# Fitting an antibody Fv to an ArsR-type helix-turn-helix protein

An arginine at the end of a helix offers a binder a positive charge, a long side chain to pack against and a backbone open to hydrogen bonding. It belongs to our target, a bacterial HTH arsR-type domain-containing protein. All structures and binding outcomes here are computed, not measured.

Target sequence: MSDKIFEALASSPRRQILAYLSEQELPAGDIAARFAMSAPSISRHLSVLENAGLITGERRGQYVVYRLNPDNLVNTLSQFAMTVCPVAGPLKRESKAAKKAKGV

Starting Fv: VH: QVQLVQSGAEVKKPGASVKVSCKASGYTSTDAVIHWVRQAPGQGLEWMGYINMYDGETSYHQNFKDRVTMTRDTSISTAYMELSRLRSDDTAVYYCARRIYNELNGNEELIWGQGTTVTVSS VL: DIVMSQSPSSLSASVGDRVTITCKSSQSDSDDPDDEIYVAWYQQKPGKSPKLLIYWTDKLASGVPDRFSGSGSGTDFTLTISSLQPEDFATYYCQQEDAPWTFGQGTKLEIK

Backbone model:
């Protein structure tokens, strides 16, 4: 699972697809239009991202509309950062404490 | 139906610049890569580069990168290609083109503008 | 840049003939799917924009007669016209489909 996520992130086109989907859901054709490569090449990149759990395709009538799965990406990167960088842990705990002080 | 409509013919002197426009009409989205291709009289097709209408990113062929500038105006769905320091061998028809993938029928379409003739002569 | 070497440069043929035009790319496919080469074929008549005939190497473009076909893989690609019609006399170009786009030199198909 995590090997698939890091492998998926190791491609400039795939990172750009994720950036596009962070702004809105997009049909595959609209994603392909933003690249200077053929649609079969884009379809392979979308498949790699979907197999890694980073995006989800949903059939809506005649289109497949893709959306980002931000929780999977954020959780994996945050866990990796906490493993290799001790500073990330305290910032995450501080944010939770700030939330608790405000709302409860 | 998407169409790309280009600006009219230009006659220029050596050393001048030319700016060709390419306007999308009948479109559904402006967020596409627009390619520029030229064809000198009696010659083949020569790719010049592209501009991404979404973010303005450009990629220029090595032969043109010192003289070409591609820009866009998303409010009017128009791409521009400007070629500076013109020489007589820049005389050509200049085309813009884009791809459309149609998920309804699984086809790819390539839409070309009608071409813009640029003549460079003394 | 991937160089597309197109042959022949010109060809004379009669209505009803079968014609084959070839392109050879300077790079081959790899085992990595991201390295696959896709080729498009265009028809161009004087004073007109190029017209797409074949895309993704072997897919027929919308509205194009089925006498046109494409094939190939690796470095070797072909356009075939199975039975020439009068309207098929034109110049034909192959193109490698990922930027930087590269075109074959063209094949002028003339009536004999």

Residues are numbered sequentially along each chain. Binder residues carry a VH or VL label, and unlabelled residues are the target's. At the start, CDR-H1 and CDR-H2 surround that arginine, Arg34, while CDR-H3 reaches toward Gly29 and Val64, and VL covers Ala36 to Pro40. Each design is built on the current lead and compared with it.

## Design 1: VL D35V and VL K59T

Neither VL Asp35 in CDR-L1 nor VL Lys59 in CDR-L2 has a lasting contact with the target. Bearing valine and threonine in their places, the binder is predicted to bind more strongly, and it becomes the current lead.

VL Val35 rests against Ser41, and VH Val33 gains contact with Ala36. VL Thr59 stays off the target, so the valine is the likelier contributor, though this design cannot separate the two.

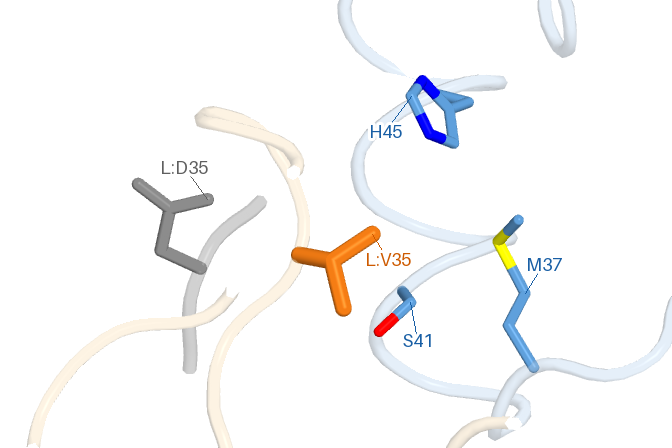
VL D35V beside Met37, Ser41 and His45, with the old side chain gray, the new one orange and target residues blue. In every panel, a dashed line is a polar contact in that particular model; some don't hold up in repeat predictions, and the text doesn't count them.

## Design 2: VH R99F and VL A99I

VH Arg99 in CDR-H3 grazes Ala36, Met37 and Ser38. VL Ala99 in CDR-L3 sits against Ala36, their backbones hydrogen-bonded. With both substitutions, modelled binding drops sharply, and the current lead stays.

No reliable bound structure emerges. Either an aromatic ring or a branched isoleucine might crowd the target loop around Ala36.

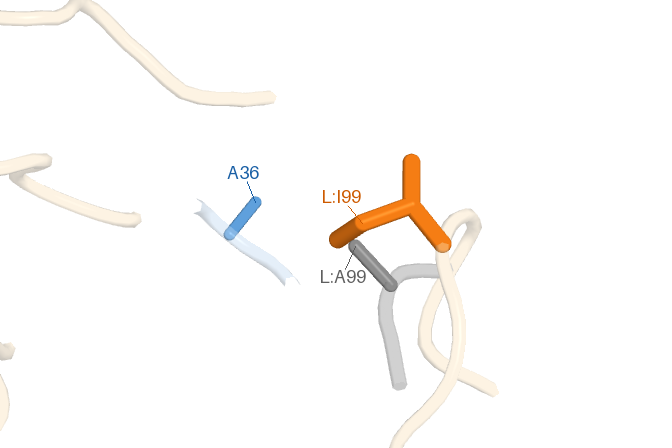
VL A99I beside Ala36.

## Design 3: VL V35E

Glutamate replaces VL Val35, which lies against Ser41. This variant is predicted to bind less tightly than the current lead, so valine is kept.

VL Glu35 forms a salt bridge with Arg44 and a hydrogen bond to His45. These look attractive, but they may not repay the cost of stripping water from a charge and immobilizing a flexible side chain.

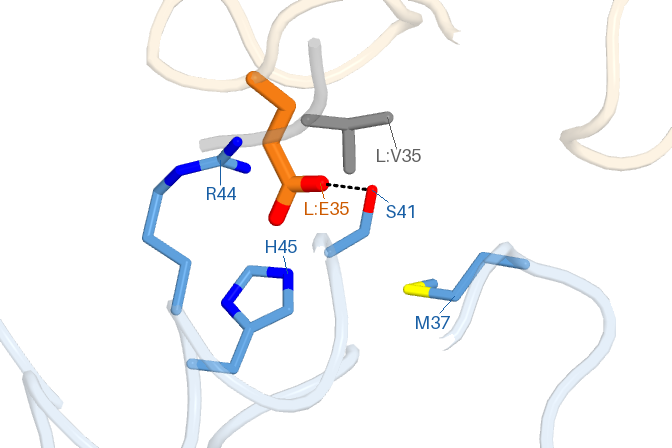
VL V35E with Met37, Ser41, Arg44 and His45.

## Design 4: VH S29N and VH N52D

VH Ser29 in CDR-H1 brushes Asp30, and VH Asn52 in CDR-H2 hydrogen-bonds to the Arg34 backbone. Under these substitutions, the interface is expected to become much weaker, and neither is kept.

The complex cannot be placed with confidence. One possible cause is that aspartate lacks the amide with which asparagine donates a hydrogen bond, but VH S29N may also contribute.

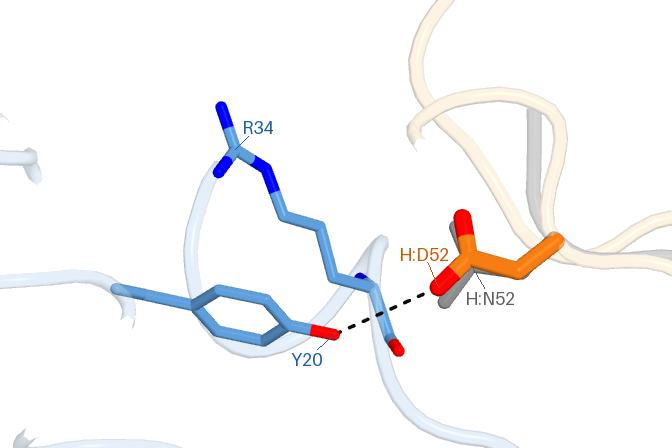
VH N52D beside Tyr20 and Arg34.

## Design 5: VH R99Y

VH Arg99, lightly touching Ala36 through Ser38, now changes alone. Bearing tyrosine here, the binder is predicted to bind less strongly, so arginine stays.

VH Tyr99 finds no stable partner, and VH Glu103 loses a hydrogen bond to the Ala28 backbone. Contacts do appear elsewhere: VH Glu108 with Ala39, VL Val35 with Arg44 and VL Asp98 with Ser41. Both aromatic replacements at this position occur in poorer designs, suggesting that arginine's flexibility or charge suits it better.

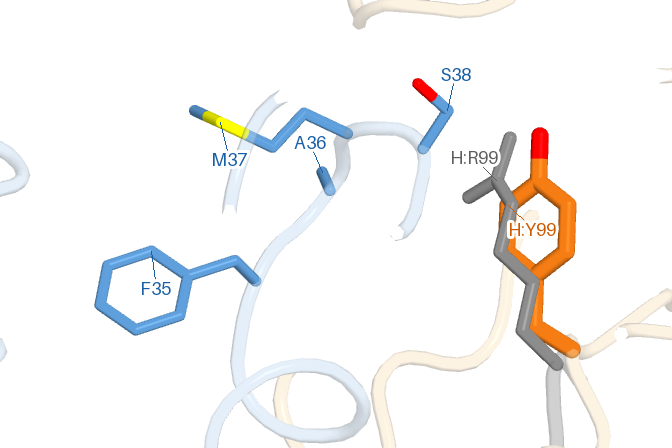
VH R99Y with Phe35, Ala36, Met37 and Ser38.

## Design 6: VL D31P

VL Asp31 in CDR-L1 makes no consistent target contact. With proline there, computed binding rises, and this design becomes the current lead.

The proline also stays off the target. However, VH Arg99 and VL Glu97 now press against Ser38 and VL Asp98 hydrogen-bonds to Ser41, while VH Ala32 eases away from Ala33. Proline restricts the backbone, so it may help indirectly by steadying the loop.

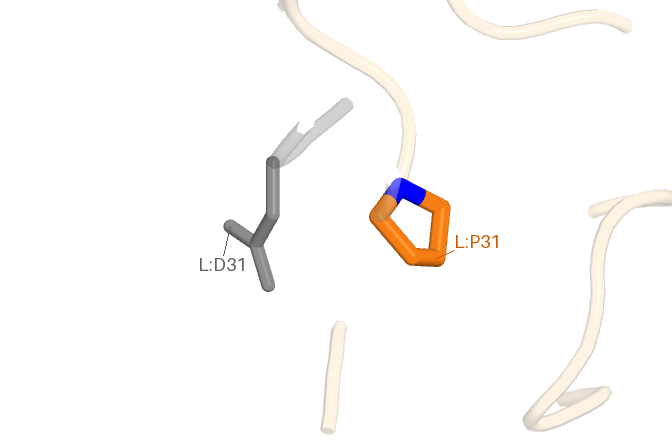
VL D31P, with no target residue near enough to draw.

## Design 7: VH E103D and VL V35D

VH Glu103 in CDR-H3 hydrogen-bonds to the backbones of Ala28 and Gly29 and lies against Tyr63. VL Val35 touches Ser41 and His45. The double aspartate variant is predicted to bind far less tightly than the current lead and is set aside.

VH Asp103 keeps only Tyr63, VL Asp35 disengages, and VL Asp32 loses its hydrogen bond to His45, although VH Tyr101 and VL Tyr38 gain packing. Aspartate may be too short to reach the backbone at the start of the target helix, and a poor substitute for valine's nonpolar surface. Each substitution's share is unknown.

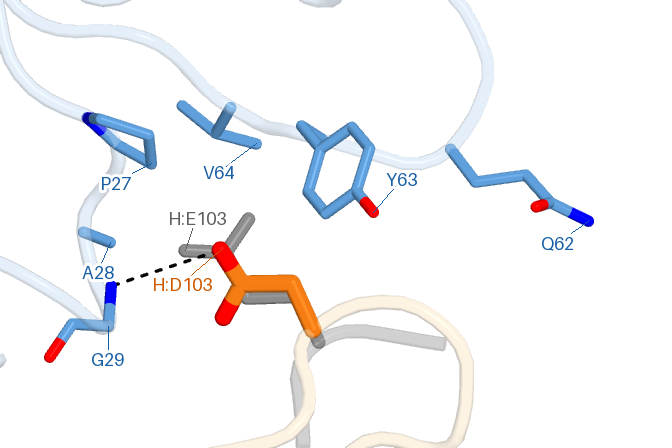
VH E103D with Ala28, Gly29, Tyr63, Val64 and their neighbors.

## Design 8: VH Y50N and VH R98G

VH Tyr50 in CDR-H2 covers Ala36, while VH Arg98 at the base of CDR-H3 just reaches Ala33. Under this pair, the modelled interface becomes much weaker, and the current lead stands.

VH Asn50 only skims Ala36, VH Gly98 has no lasting contact, and VH Leu104 leaves Gln62. Lost ring packing, a loop loosened by glycine, or both could be responsible.

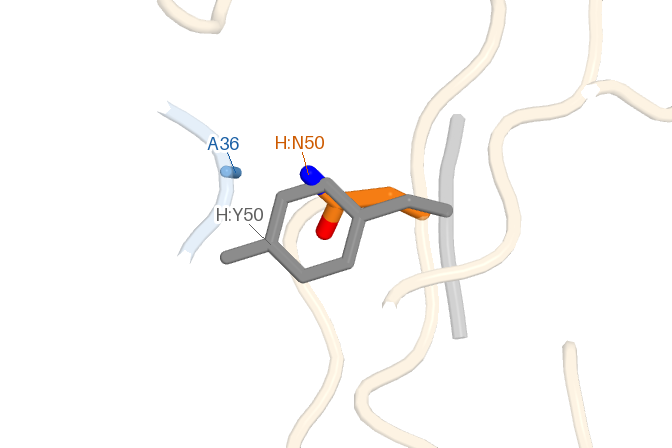
VH Y50N beside Ala36.

## Design 9: VH D31K and VH Y50H

VH Asp31 in CDR-H1 forms a salt bridge with Arg34, and VH Tyr50 rests on Ala36. Bearing lysine and histidine, the binder is expected to bind less strongly, so neither carries forward.

VH His50 still covers Ala36, but VH Lys31 merely brushes Ala33 and Arg34. Trading a salt bridge for like charges is a plausible cause, though the smaller ring may also cost something.

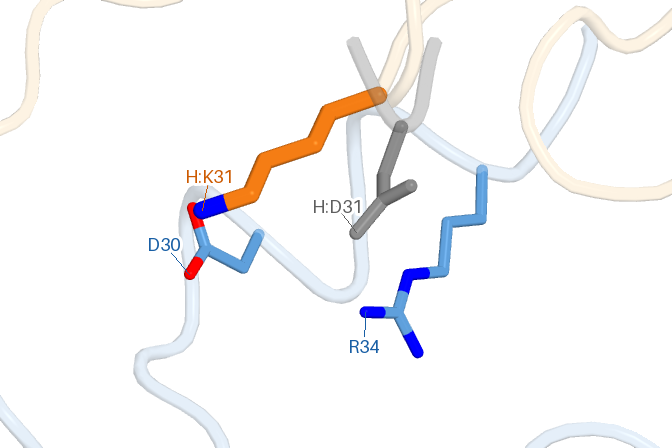
VH D31K beside Asp30 and Arg34.

## Design 10: VH A32S

VH Ala32 in CDR-H1 makes only glancing contact with Ala33. With serine there, predicted binding holds about steady, and the current lead is unchanged.

Serine touches Ala33 just as lightly, and VH Tyr101 loses its packing against Gly29. The added hydroxyl seems tolerated but finds no hydrogen-bond partner on the target.

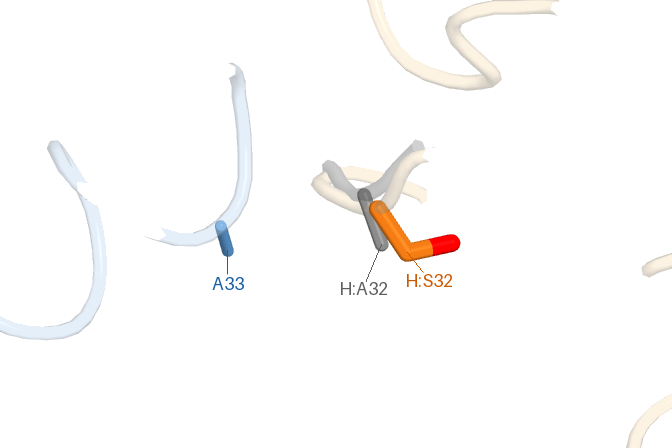
VH A32S beside Ala33.

## Design 11: VL W56F

VL Trp56 in CDR-L2 lies against Ala39 and Pro40 at the start of a target helix. The phenylalanine variant is predicted to bind far less tightly than the current lead, so tryptophan stays.

VL Phe56 touches both residues and adds Ser38, while VH Asn52 loses a hydrogen bond to Tyr20. These contacts hardly explain so large a drop. The broader indole may simply fit this surface more closely.

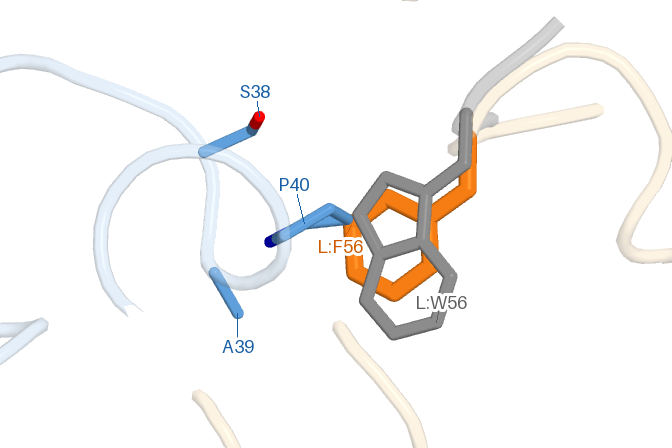
VL W56F with Ser38, Ala39 and Pro40.

## Design 12: VH D55K and VH Y101T

VH Asp55 in CDR-H2 grazes Tyr20, and VH Tyr101 in CDR-H3 spans Gly29 and Ala39. Under these substitutions, the interface is predicted to weaken, and both are dropped.

VH Lys55 still grazes Tyr20, whereas VH Thr101 scarcely reaches Ala39. VH Glu103 loses its Ala28 backbone bond, and VH Leu104 leaves Gln62. The ring may brace CDR-H3, although the charge reversal cannot be ruled out.

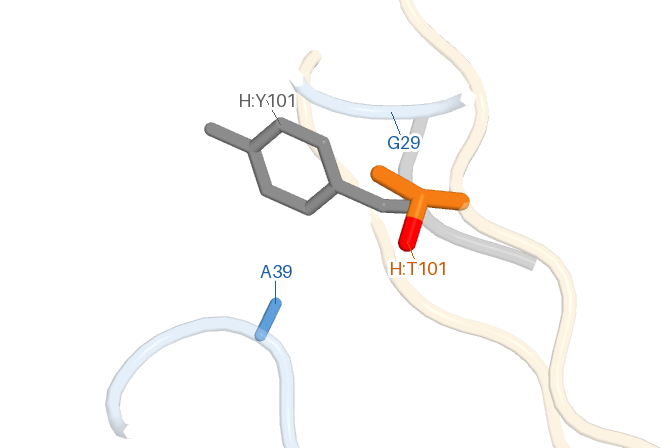
VH Y101T with Gly29 and Ala39.

## Design 13: VH A32S and VH L110A

VH Ala32 lightly touches Ala33, and VH Leu110 in CDR-H3 has no persistent target contact. Bearing both substitutions, the binder is predicted to bind more strongly, and it becomes the current lead.

Neither new residue adds a contact. VH Tyr54 gains a hydrogen bond to Arg34, while VH Val33 loses its backbone bond to Ala33, VH Asn52 its bond to Tyr20, and VH Arg99 its packing on Ser38. Since VH A32S alone is about neutral, the gain points to VL-independent effects of neither residue directly: VH L110A, alone or with the serine, may let the loops settle differently.

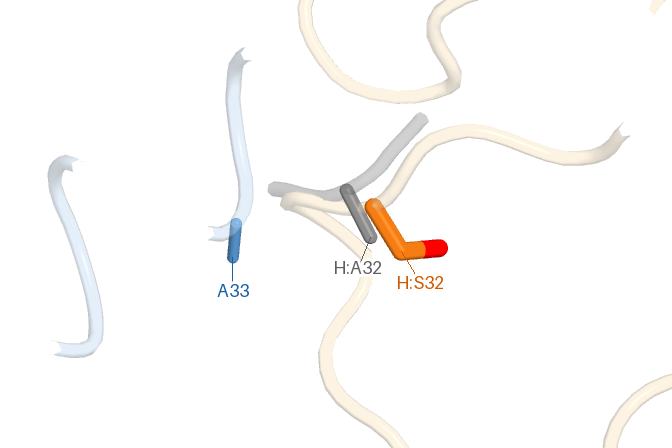
VH A32S next to Ala33.

## Design 14: VH Y54H and VH Y101G

VH Tyr54 in CDR-H2 lies against Tyr20 and Arg34 and hydrogen-bonds to Glu23 and Arg34. VH Tyr101 rests on Ala39. With both tyrosines replaced, modelled binding drops, and the current lead stays.

VH His54 preserves the packing but neither hydrogen bond. VH Gly101 hardly meets Ala39, and VH Glu103 loses Tyr63 and the Val64 backbone. The missing hydroxyl and a more mobile CDR-H3 are both plausible causes.

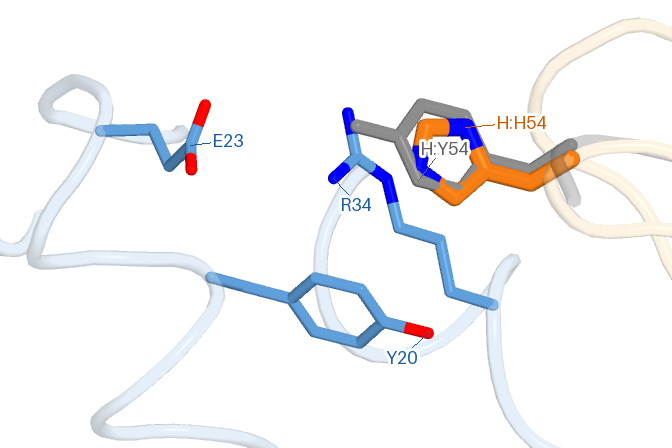
VH Y54H with Tyr20, Glu23 and Arg34.

## Design 15: VH Y101L

VH Tyr101, lying on Ala39, now changes alone. The leucine variant is predicted to bind less tightly than the current lead and is not kept.

VH Leu101 only skims Gly29 and Ala39. VH Glu103 gains packing against Gly29 but loses its Val64 backbone bond. Every design replacing this tyrosine costs VH Glu103 a hydrogen bond to the target backbone, suggesting that the ring helps position the loop.

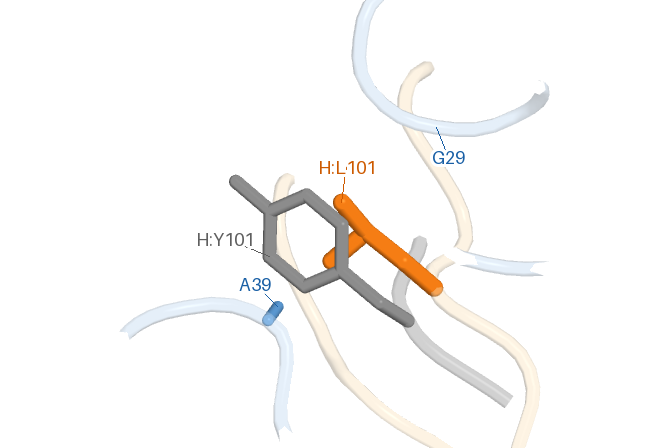
VH Y101L with Gly29 and Ala39.

## Design 16: VH D31Y and VH N52Y

VH Asp31 forms a salt bridge with Arg34, and VH Asn52 hydrogen-bonds to its backbone. With tyrosine at both positions, the interface is expected to become much weaker, and the current lead stands.

VH Tyr31 makes only glancing contacts. VH Tyr52 hydrogen-bonds to Tyr20 and Arg34, and VH Glu57 picks up a salt bridge to Arg34, but VH Tyr54 loses Tyr20 and Glu23, and VH Val33 leaves Phe35. The added bulk probably disturbs the fit around the arginine.

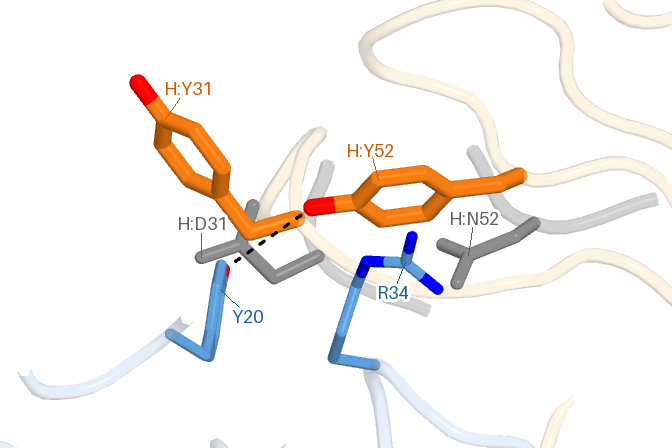
VH D31Y and VH N52Y with Tyr20 and Arg34.

## What this target wants from a binder

Design 13 ranks best overall, far above the start, and its interface is predicted with confidence. It carries VH A32S and L110A with VL D31P, D35V and K59T.

Final Fv: VH: QVQLVQSGAEVKKPGASVKVSCKASGYTSTDSVIHWVRQAPGQGLEWMGYINMYDGETSYHQNFKDRVTMTRDTSISTAYMELSRLRSDDTAVYYCARRIYNELNGNEEAIWGQGTTVTVSS VL: DIVMSQSPSSLSASVGDRVTITCKSSQSDSPDPDVEIYVAWYQQKPGKSPKLLIYWTDTLASGVPDRFSGSGSGTDFTLTISSLQPEDFATYYCQQEDAPWTFGQGTKLEIK

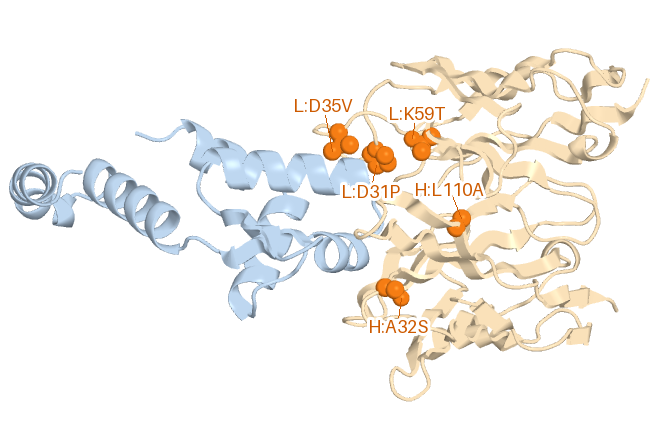
The whole final complex, with the target pale blue, the binder pale orange and side chains that differ from the start as orange spheres.

Around Arg34, the predictions favor the negative charge of VH Asp31, the compact amide of VH Asn52, and the ring and hydroxyl of VH Tyr54. They also favor VH Tyr50 and a small VL Ala99 against Ala36, and the reach of VH Glu103 to the backbones of Gly29 and Val64. These preferences come from paired substitutions, so each is tentative.

Single substitutions give firmer support to the large rings of VL Trp56 and VH Tyr101 near Ala39, the small nonpolar VL Val35 by Ser41 and His45, and VH Arg99 over tyrosine. Residues off the contact surface, such as VL Pro31 and VH Ala110, appear to help through loop shape.

The predictions disfavor shrinking the interface aromatics, crowding Arg34 or facing it with a positive charge, and putting an acid at VL position 35, even one that forms a salt bridge.